A proline sits within a helix of the target, on the surface where the binder docks, with a glutamate close by on one side and an isoleucine on a neighboring helix. Its stiff, greasy ring offers a side chain something to rest against but nothing to hydrogen-bond. The target is a globin domain-containing protein from Roseobacteraceae; the binder is a nanobody, a single antibody domain that reaches out with three loops, CDR1 to CDR3.

Target sequence: MPSSHQIVAVRRSFLLASSRDDALVANFYGLLFSENPGLRAIFPQDMRGQHSKLKDMLQTALTSLHTPRALIAPLKALGARHQGYGARPEHYPVVASTLIATLREATGPLWTEETEDAWSAVLGFVAEHMIAGAKEAAAAA
Starting binder sequence: DVQLQASGGGSVQAGGSLRLSCVASQNVFSPGFSGWYRQVPGSQRERVALIIEEYASSAGSVEGRFTISRDNAKNSIYLQMNNLKPEDSAVYYCRAVTERSYWGQGTQVTVSS

Folding the sequences together gives this model.
């Protein structure tokens, strides 16, 4: 469960990264595919939907409803909806690590160990509940 | 306090294998983000493997030669390192992330040609 301090650190660093780089999401996918060429075939040729899905995940995590517990149901729903969109749970670890690397690059020397810890905690929490939602949806089907 | 104890490092010839272990004093690997990192003197710490729940990945720099695994009953994560190369020589650190990050003390891996 991420702390409120970690959520604040994630919000601050995301605002900083976004203010320094308008193409943050595009840079994320560029890095993902350059380091993991086999993943490109799993994603659609038109990446606009995938950019939107990543934005949805980030927006859900960052627009905290005051407690991380309030994010569990929306994250499970997001995981359930995205199961068939080419982003499989087995890719969530590499997605998380690539996002952290993208954010670190965008913030440069302002990136701290505290910021990396906070993103790691939040992305782990997000992935945990998206995986749980996808599993629950698969079981109900 | 949570303590992470890393072990299993040592000296091995190129092409060899090692299995690193990291045991926690409490269950901190079960939910969320856990991983293995390495560092050579004068360089930044590099992530080599990551596990979230049952799903794992390894960094491109290790070329599929390393596999992270988790045993929640033993409060442990592992790193299986195969076909080791001299450039894999480093101190290896385990990590668990909860409300904060916990790091192992490191275990030295030395690969000779």
């Amino acid at each position: 469960m991420p702390s409120s301090h970690q959520i604040v650190a994630v919000r601050r660093s995301f605002l900083l990264a976004s203010s320094r780089d308008d193409a943050l999401v595009a840079n994320f996918y560029g890095l993902l595919f350059s380091e993991n060429p086999g993943l490109r075939a799993i994603f659609p040729q038109d990446m606009r939907g995938q950019h939107s899905k990543l934005k949805d995940m980030l927006q859900t995590a960052l627009t905290s409803l005051h407690t991380p517990r309030a994010l569990i149901a929306p994250l499970k729903a997001l995981g359930a909806r995205h199961q068939g969109y080419g982003a499989r749970p087995e890719h969530y670890p590499v997605v998380a690590s690539t996002l952290i690397a993208t954010l670190r690059e965008a913030t440069g020397p302002l990136w701290t160990e505290e910021t990396e810890d906070a993103w790691s905690a939040v992305l782990g929490f997000v992935a945990e509940h998206m995986i749980a939602g996808a599993k629950e949806a698969a079981a109900a089907a | 306090d949570v303590q992470l104890q890393a072990s299993g490092g040592g000296s091995v010839q190129a092409g060899g294998s090692l299995r690193l272990s990291c045991v926690a004093s409490q269950n901190v690997f079960s939910p969320g983000f856990s991983g293995w990192y390495r560092q050579v003197p004068g360089s930044q710490r590099e992530r080599v493997a990551l596990i979230i729940e049952e799903y794992a990945s390894s960094a491109g720099s290790v070329e599929g030669r390393f596999t992270i695994s988790r045993d929640n009953a033993k409060n442990s994560i592992y790193l299986q390192m195969n076909n080791l190369k001299p450039e894999d020589s480093a101190v290896y650190y385990c990590r668990a992330v909860t409300e904060r990050s916990y790091w192992g003390q490191g275990t030295q891996v030395t690969v000779s040609s």

Both chains were numbered sequentially from their first residue. Structures and outcomes alike were computed from predicted models of the interface, not measured at the bench.

The proline is target Pro93. In the starting model, binder residues Leu50, Ile52 and Tyr55, all in CDR2, rested on it. Tyr55 also touched target Pro89, Glu90 and Ile131. Phe33 in CDR1 and Val97 in CDR3 covered small target residues around Ser120. Charged pairs framed the site: binder Glu54 with target Lys135, and binder Arg95 with target Asp117. Binder Glu53 lay near target Glu128, a pairing of like charges. This design was the first parent.

Change: leucine in place of Ile52. Effect on the binder's predicted hold on the target: much looser. Ile52, in CDR2, had touched target Pro93 and Ala127. Leu52 kept Ala127 and reached Ile131 but lost Pro93, while binder Phe33 moved onto Pro93, Ala96 and Leu123 and off Ser120. Both side chains are greasy and equal in size, so the difference probably lay in shape: isoleucine branches nearer the backbone. The contacts alone did not account for so large a loss. The parent stayed.

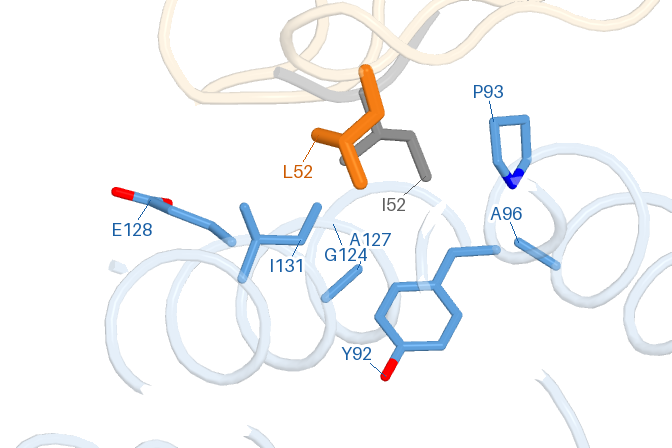
Leucine in place of Ile52, with the old side chain in gray, the new one in orange and target residues including Pro93, Ala127 and Ile131 in blue. Dashes in these pictures mark polar contacts in a single prediction; the description keeps to bonds found in a majority of the models.

After asparagine in place of Tyr55, the binder was predicted to hold on to the target far more loosely than the parent did. Tyr55, in CDR2, had lain across target Pro89, Glu90, Pro93 and Ile131. The model could not place Asn55 dependably, so no new contacts could be read. A likely reason is that asparagine, smaller and more polar, had little to offer two prolines and an isoleucine. The mutation was not kept.

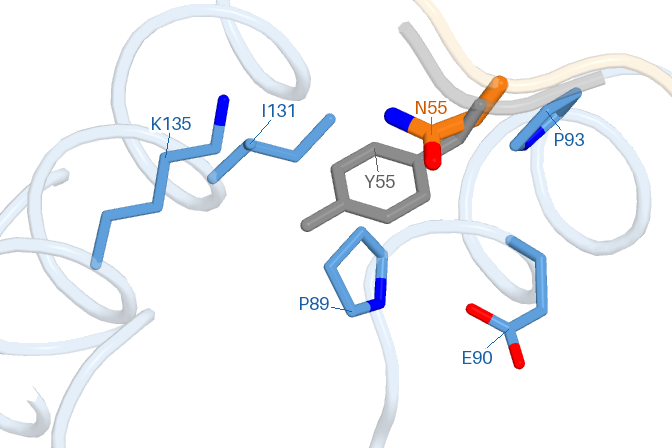
Asparagine in place of Tyr55, beside target Pro89, Glu90, Pro93, Ile131 and Lys135.

Entry — serine in place of Pro31 and alanine in place of Ser57, binder against the target: a predicted improvement on the parent. Residue 31, in CDR1, only skirted target Glu128 before and after. In CDR2, Ser57 had made slight contact with target Pro93 and Val94, and Ala57 settled on both more fully, perhaps because it had no hydroxyl to leave against a greasy surface. Elsewhere, the backbone of binder Gly32 gained a hydrogen bond to Glu128, Arg47 a salt bridge with Glu116, and Leu50 a contact with Ser97. The two mutations came together, so neither could be credited alone. This variant became the parent.

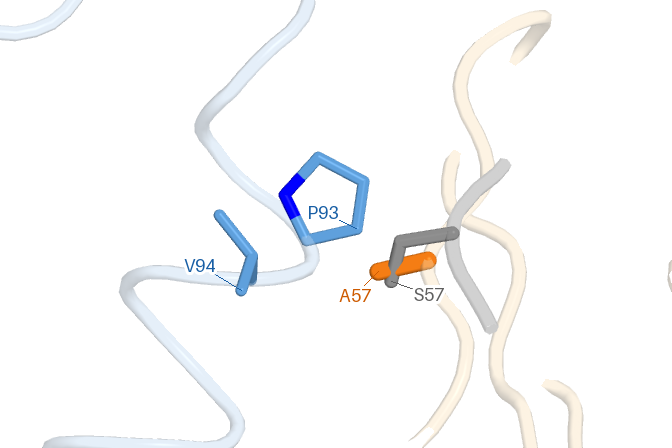
Alanine in place of Ser57, beside target Pro93 and Val94.

With leucine in place of Ser31 and tyrosine in place of Glu53, predicted binding came out much weaker than for the parent. Leu31, in CDR1, found no steady partner on the target. Tyr53, in CDR2, still touched target Glu128 but lost Ile131, which Glu53 had reached. The backbone hydrogen bond from binder Gly32 to Glu128 also vanished. Replacing Glu53 removed a like-charge pairing, yet whatever relief that brought was evidently outweighed. The pair could not be untangled, and the parent was unchanged.

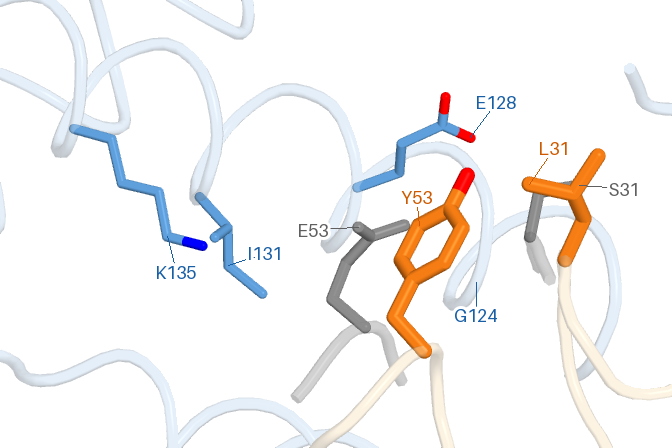
Tyrosine in place of Glu53 and leucine in place of Ser31, near target Gly124, Glu128, Ile131 and Lys135.

Change: leucine in place of Val97. Effect on the binder's predicted hold on the target: much looser. Val97, in CDR3, had nestled against target Ser120 and Ala121. Leu97 kept both and added Asp117, but the backbones of binder Thr98 and Glu99 lost their hydrogen bonds to target Gln6, and that of Gly32 lost its bond to Glu128. The longer side chain may have needed room that the loop could give only by shifting. The variant was set aside.

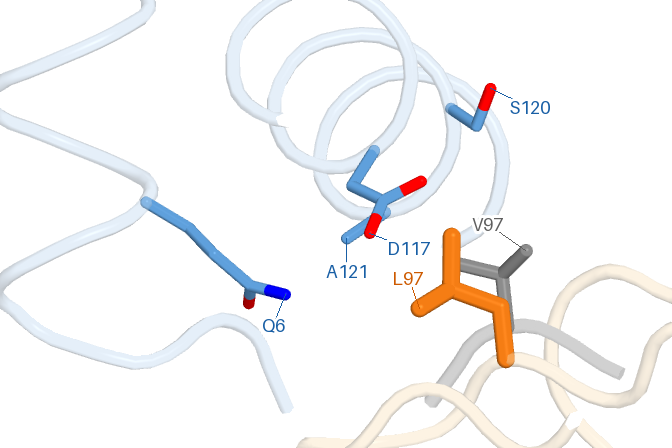
Leucine in place of Val97, beside target Gln6, Asp117, Ser120 and Ala121.

After histidine in place of Phe33, the binder was predicted to hold on to the target far more loosely than the parent did. Phe33, in CDR1, had rested on target Ile100 and Ser120. His33 had no reliable position in the model, so its contacts could not be described. Histidine is more polar than phenylalanine, which probably suited it poorly to a spot beside an isoleucine. The parent kept Phe33.

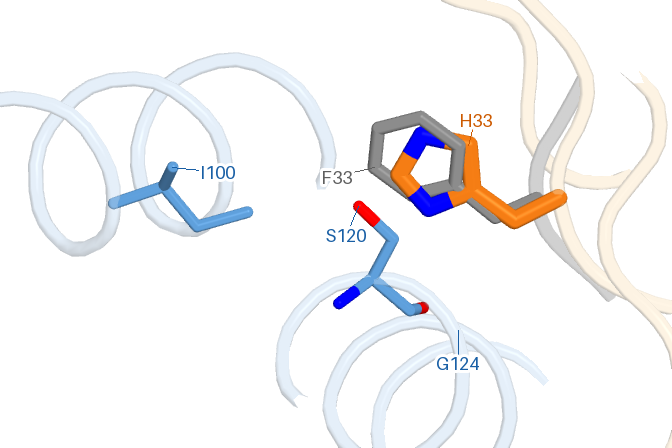
Histidine in place of Phe33, near target Ile100, Ser120 and Gly124.

Entry — glycine in place of Ala57, binder against the target: a predicted regression from the parent. In CDR2, Ala57 had rested on target Pro93 and Val94; Gly57, with no side chain, only grazed them. Two more distant links also went: the backbone hydrogen bond from binder Gly32 to Glu128, and the salt bridge between binder Arg45 and target Glu113. The missing methyl group plausibly explained the weaker local contact, though not the distant losses. Ala57 was retained.

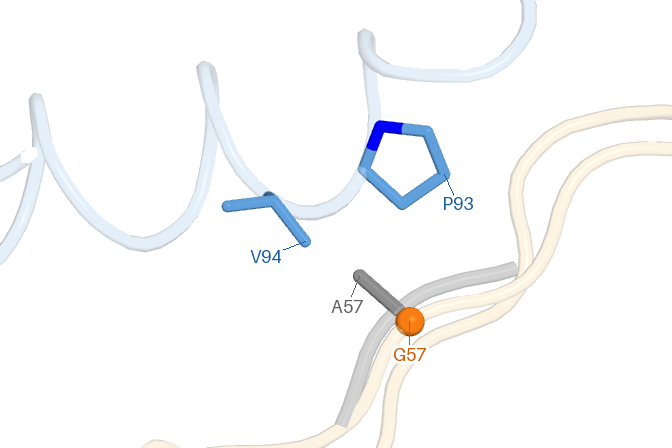
Glycine in place of Ala57, beside target Pro93 and Val94.

With tryptophan in place of Tyr55, predicted binding came out much weaker than for the parent. Tyr55 had covered target Pro89, Glu90, Pro93 and Ile131 from CDR2. Trp55, though also aromatic, was given no trustworthy placement, and its contacts stayed unknown. Its larger ring system may simply have been too bulky for the space tyrosine filled. The parent carried on with Tyr55.

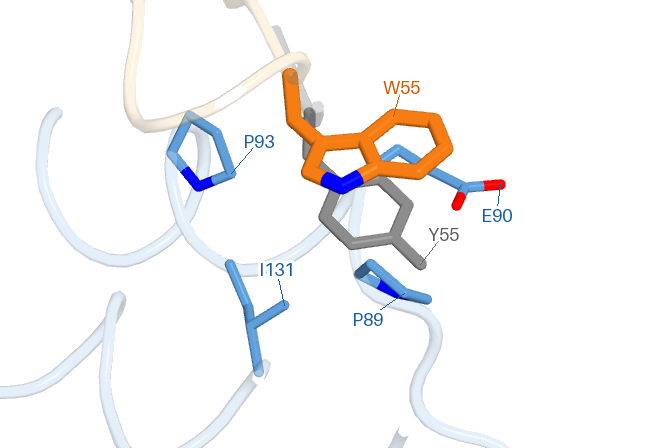
Tryptophan in place of Tyr55, near target Pro89, Glu90, Pro93 and Ile131.

Change: serine in place of Thr98. Effect on the binder's predicted hold on the target: tighter. Residue 98, in CDR3, was bonded to target Gln6 through its backbone, and that link survived the mutation. Next door, the backbone of binder Glu99 gained a hydrogen bond to the backbone of target Met1. Serine lacks threonine's extra methyl group, which may have let the loop settle a little closer. The side chain itself met nothing on the target, so this explanation remained tentative. The variant became the parent.

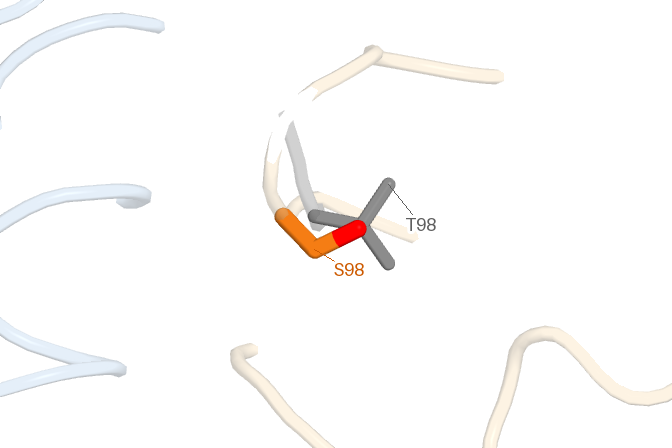
Serine in place of Thr98, with no target residue close enough to be drawn.

After methionine in place of Phe33, the binder was predicted to hold on to the target more tightly than the parent did. In this parent Phe33, in CDR1, touched only target Ser120. Met33 kept Ser120 and added Leu123 and Gly124. Methionine is greasy like phenylalanine but flexible, which probably helped it follow a surface of small and nonpolar residues. Met33 was carried forward in the new parent.

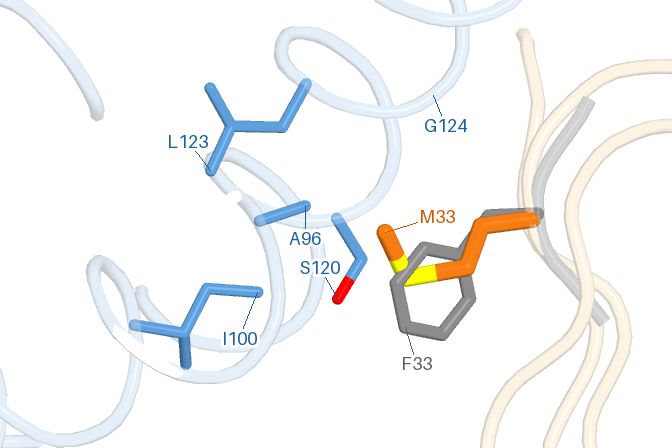
Methionine in place of Phe33, beside target Ala96, Ile100, Ser120, Leu123 and Gly124.

Entry — arginine in place of Leu50, binder against the target: a predicted regression from the parent. Leu50, in CDR2, had lain against target Pro93 and Ser97. Arg50 kept both and added a hydrogen bond to Ser97. Meanwhile, binder Tyr37 lost its hydrogen bond and contact with target Glu116, and Gln44 its hydrogen bond to Arg104. A long charged side chain beside a proline probably cost more than one new hydrogen bond returned. Leu50 stayed.

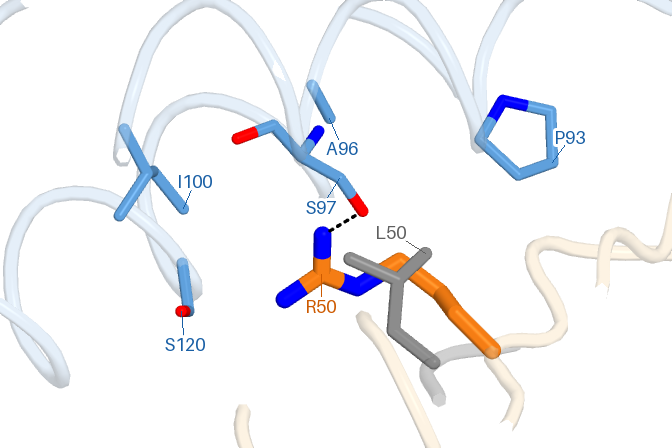
Arginine in place of Leu50, near target Pro93, Ala96, Ser97, Ile100 and Ser120.

With phenylalanine in place of Met33 and arginine in place of Tyr55, predicted binding came out much weaker than for the parent. Phe33 kept target Ser120 and Gly124 but lost Leu123. Arg55 kept Glu90, Pro93 and Ile131 but lost Pro89 and Lys135. Binder Ile52 gained Ile131 and Glu54 a closer contact with Lys135, while Tyr37 let go of Glu116 and the backbone of Arg45 lost its hydrogen bond to Arg104. Arginine's positive charge near Lys135 may have been unwelcome, but the two mutations could not be separated. Neither was kept.

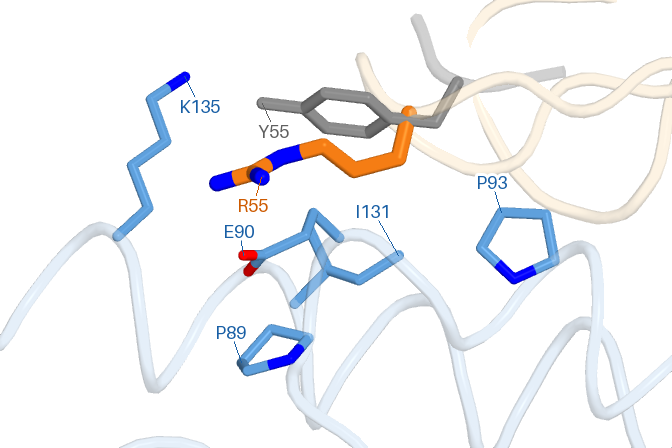
Arginine in place of Tyr55, beside target Pro89, Glu90, Pro93, Ile131 and Lys135.

Change: valine in place of Tyr55. Effect on the binder's predicted hold on the target: much looser. Val55 still touched target Pro89, Glu90, Pro93 and Ile131, losing only Lys135. New links even formed: binder Ile52 with Ile131, and hydrogen bonds from Arg95 to Ser120 and from Trp103 to Glu113. Against these, Tyr37 lost Glu116 and the backbone of Arg45 lost Arg104. Valine is greasy but much smaller than tyrosine, so it probably covered the same residues less completely. The parent held.

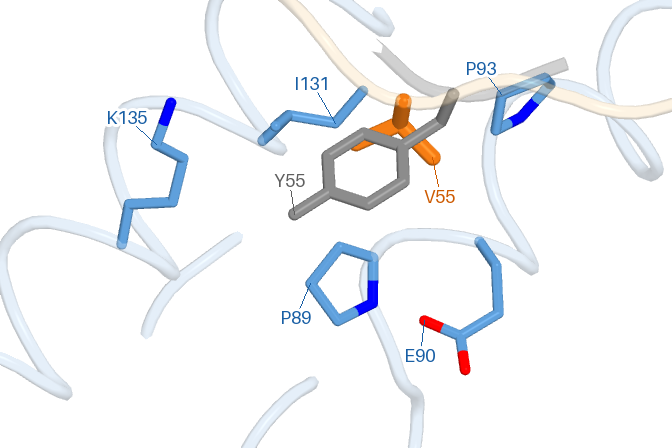
Valine in place of Tyr55, near target Pro89, Glu90, Pro93, Ile131 and Lys135.

After valine in place of Ala57, the binder was predicted to hold on to the target about as tightly as the parent did. Val57, in CDR2, rested on target Pro93 and Val94 just as Ala57 had. The one recorded loss was the contact between binder Glu53 and target Glu128, two like charges. The extra bulk seemed to be tolerated without earning anything. With no gain, Ala57 remained in the parent.

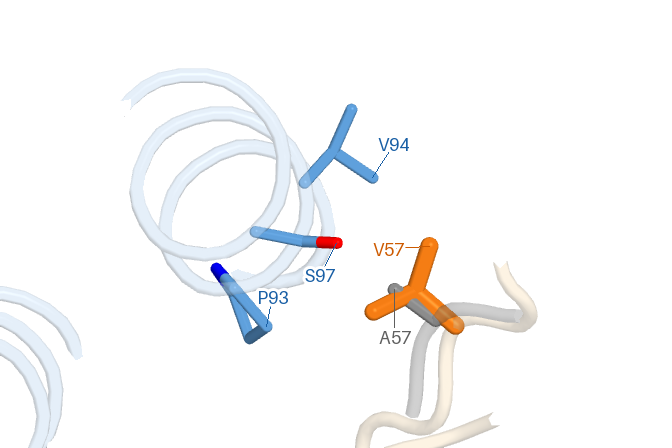
Valine in place of Ala57, beside target Pro93, Val94 and Ser97.

Entry — asparagine in place of Ser31 and methionine in place of Tyr55, binder against the target: a predicted regression from the parent. Asn31, in CDR1, skirted target Glu128 much as Ser31 had. Met55 kept Pro89, Glu90, Pro93 and Ile131 but lost Lys135, while binder Glu53 gained a salt bridge with that lysine. Methionine is long and greasy but has no ring, which may have made it a poorer cover for the prolines. The mutations came together, so the blame could not be assigned. The parent was left as it was.

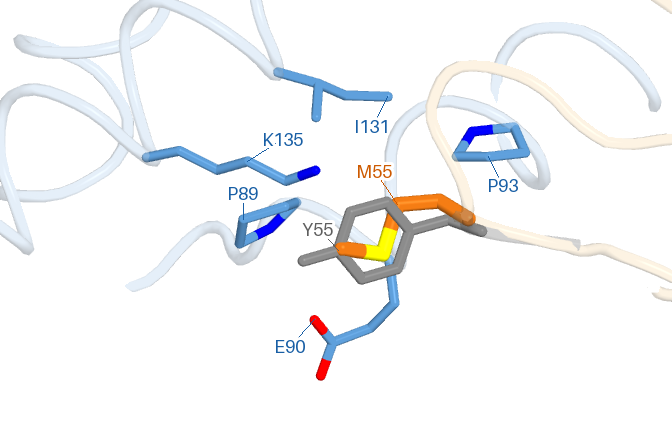
Methionine in place of Tyr55, near target Pro89, Glu90, Pro93, Ile131 and Lys135.

The best design overall was therefore the parent carrying Ser31, Met33, Ala57 and Ser98. Its predicted hold on the target was far stronger than that of the starting design.

Final binder sequence: DVQLQASGGGSVQAGGSLRLSCVASQNVFSSGMSGWYRQVPGSQRERVALIIEEYAASAGSVEGRFTISRDNAKNSIYLQMNNLKPEDSAVYYCRAVSERSYWGQGTQVTVSS

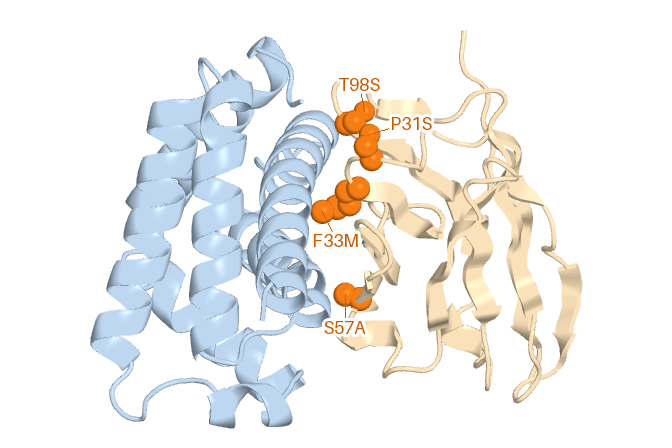
The whole final complex, with the target in pale blue, the binder in pale orange and the side chains that differ from the start as orange spheres.

For this target, the predictions favored a greasy CDR2 surface against Pro93 and its neighbors. Position 55 was the most demanding: tyrosine outdid asparagine, tryptophan and valine in single mutations, and arginine and methionine also fared worse, though each came with a second mutation. A ring of tyrosine's size, with its hydroxyl, appeared to suit the patch formed by target Pro89, Glu90, Pro93, Ile131 and Lys135. Position 52 favored isoleucine over leucine, and position 50 favored leucine over arginine. At position 57 a small nonpolar side chain served best: alanine and valine were about equal, and glycine was worse.

Around target Ser120, position 33 favored flexible, greasy methionine over phenylalanine, and histidine was a poor choice. Position 97 favored compact valine over leucine. Serine at 98 was preferred to threonine, while the neighboring backbone bonds to Gln6 and Met1 seemed worth preserving. Position 31 stayed unsettled, because its mutations never came alone.

The final model also paired binder Arg45 and Arg47 with target Glu113 and Glu116, Arg95 with Asp117, and Glu54 with Lys135. These charges were never mutated, so their worth was not tested, but keeping them is the cautious choice. The predictions advise against polar or undersized side chains at 55, a charged one at 50, and extra bulk at 97.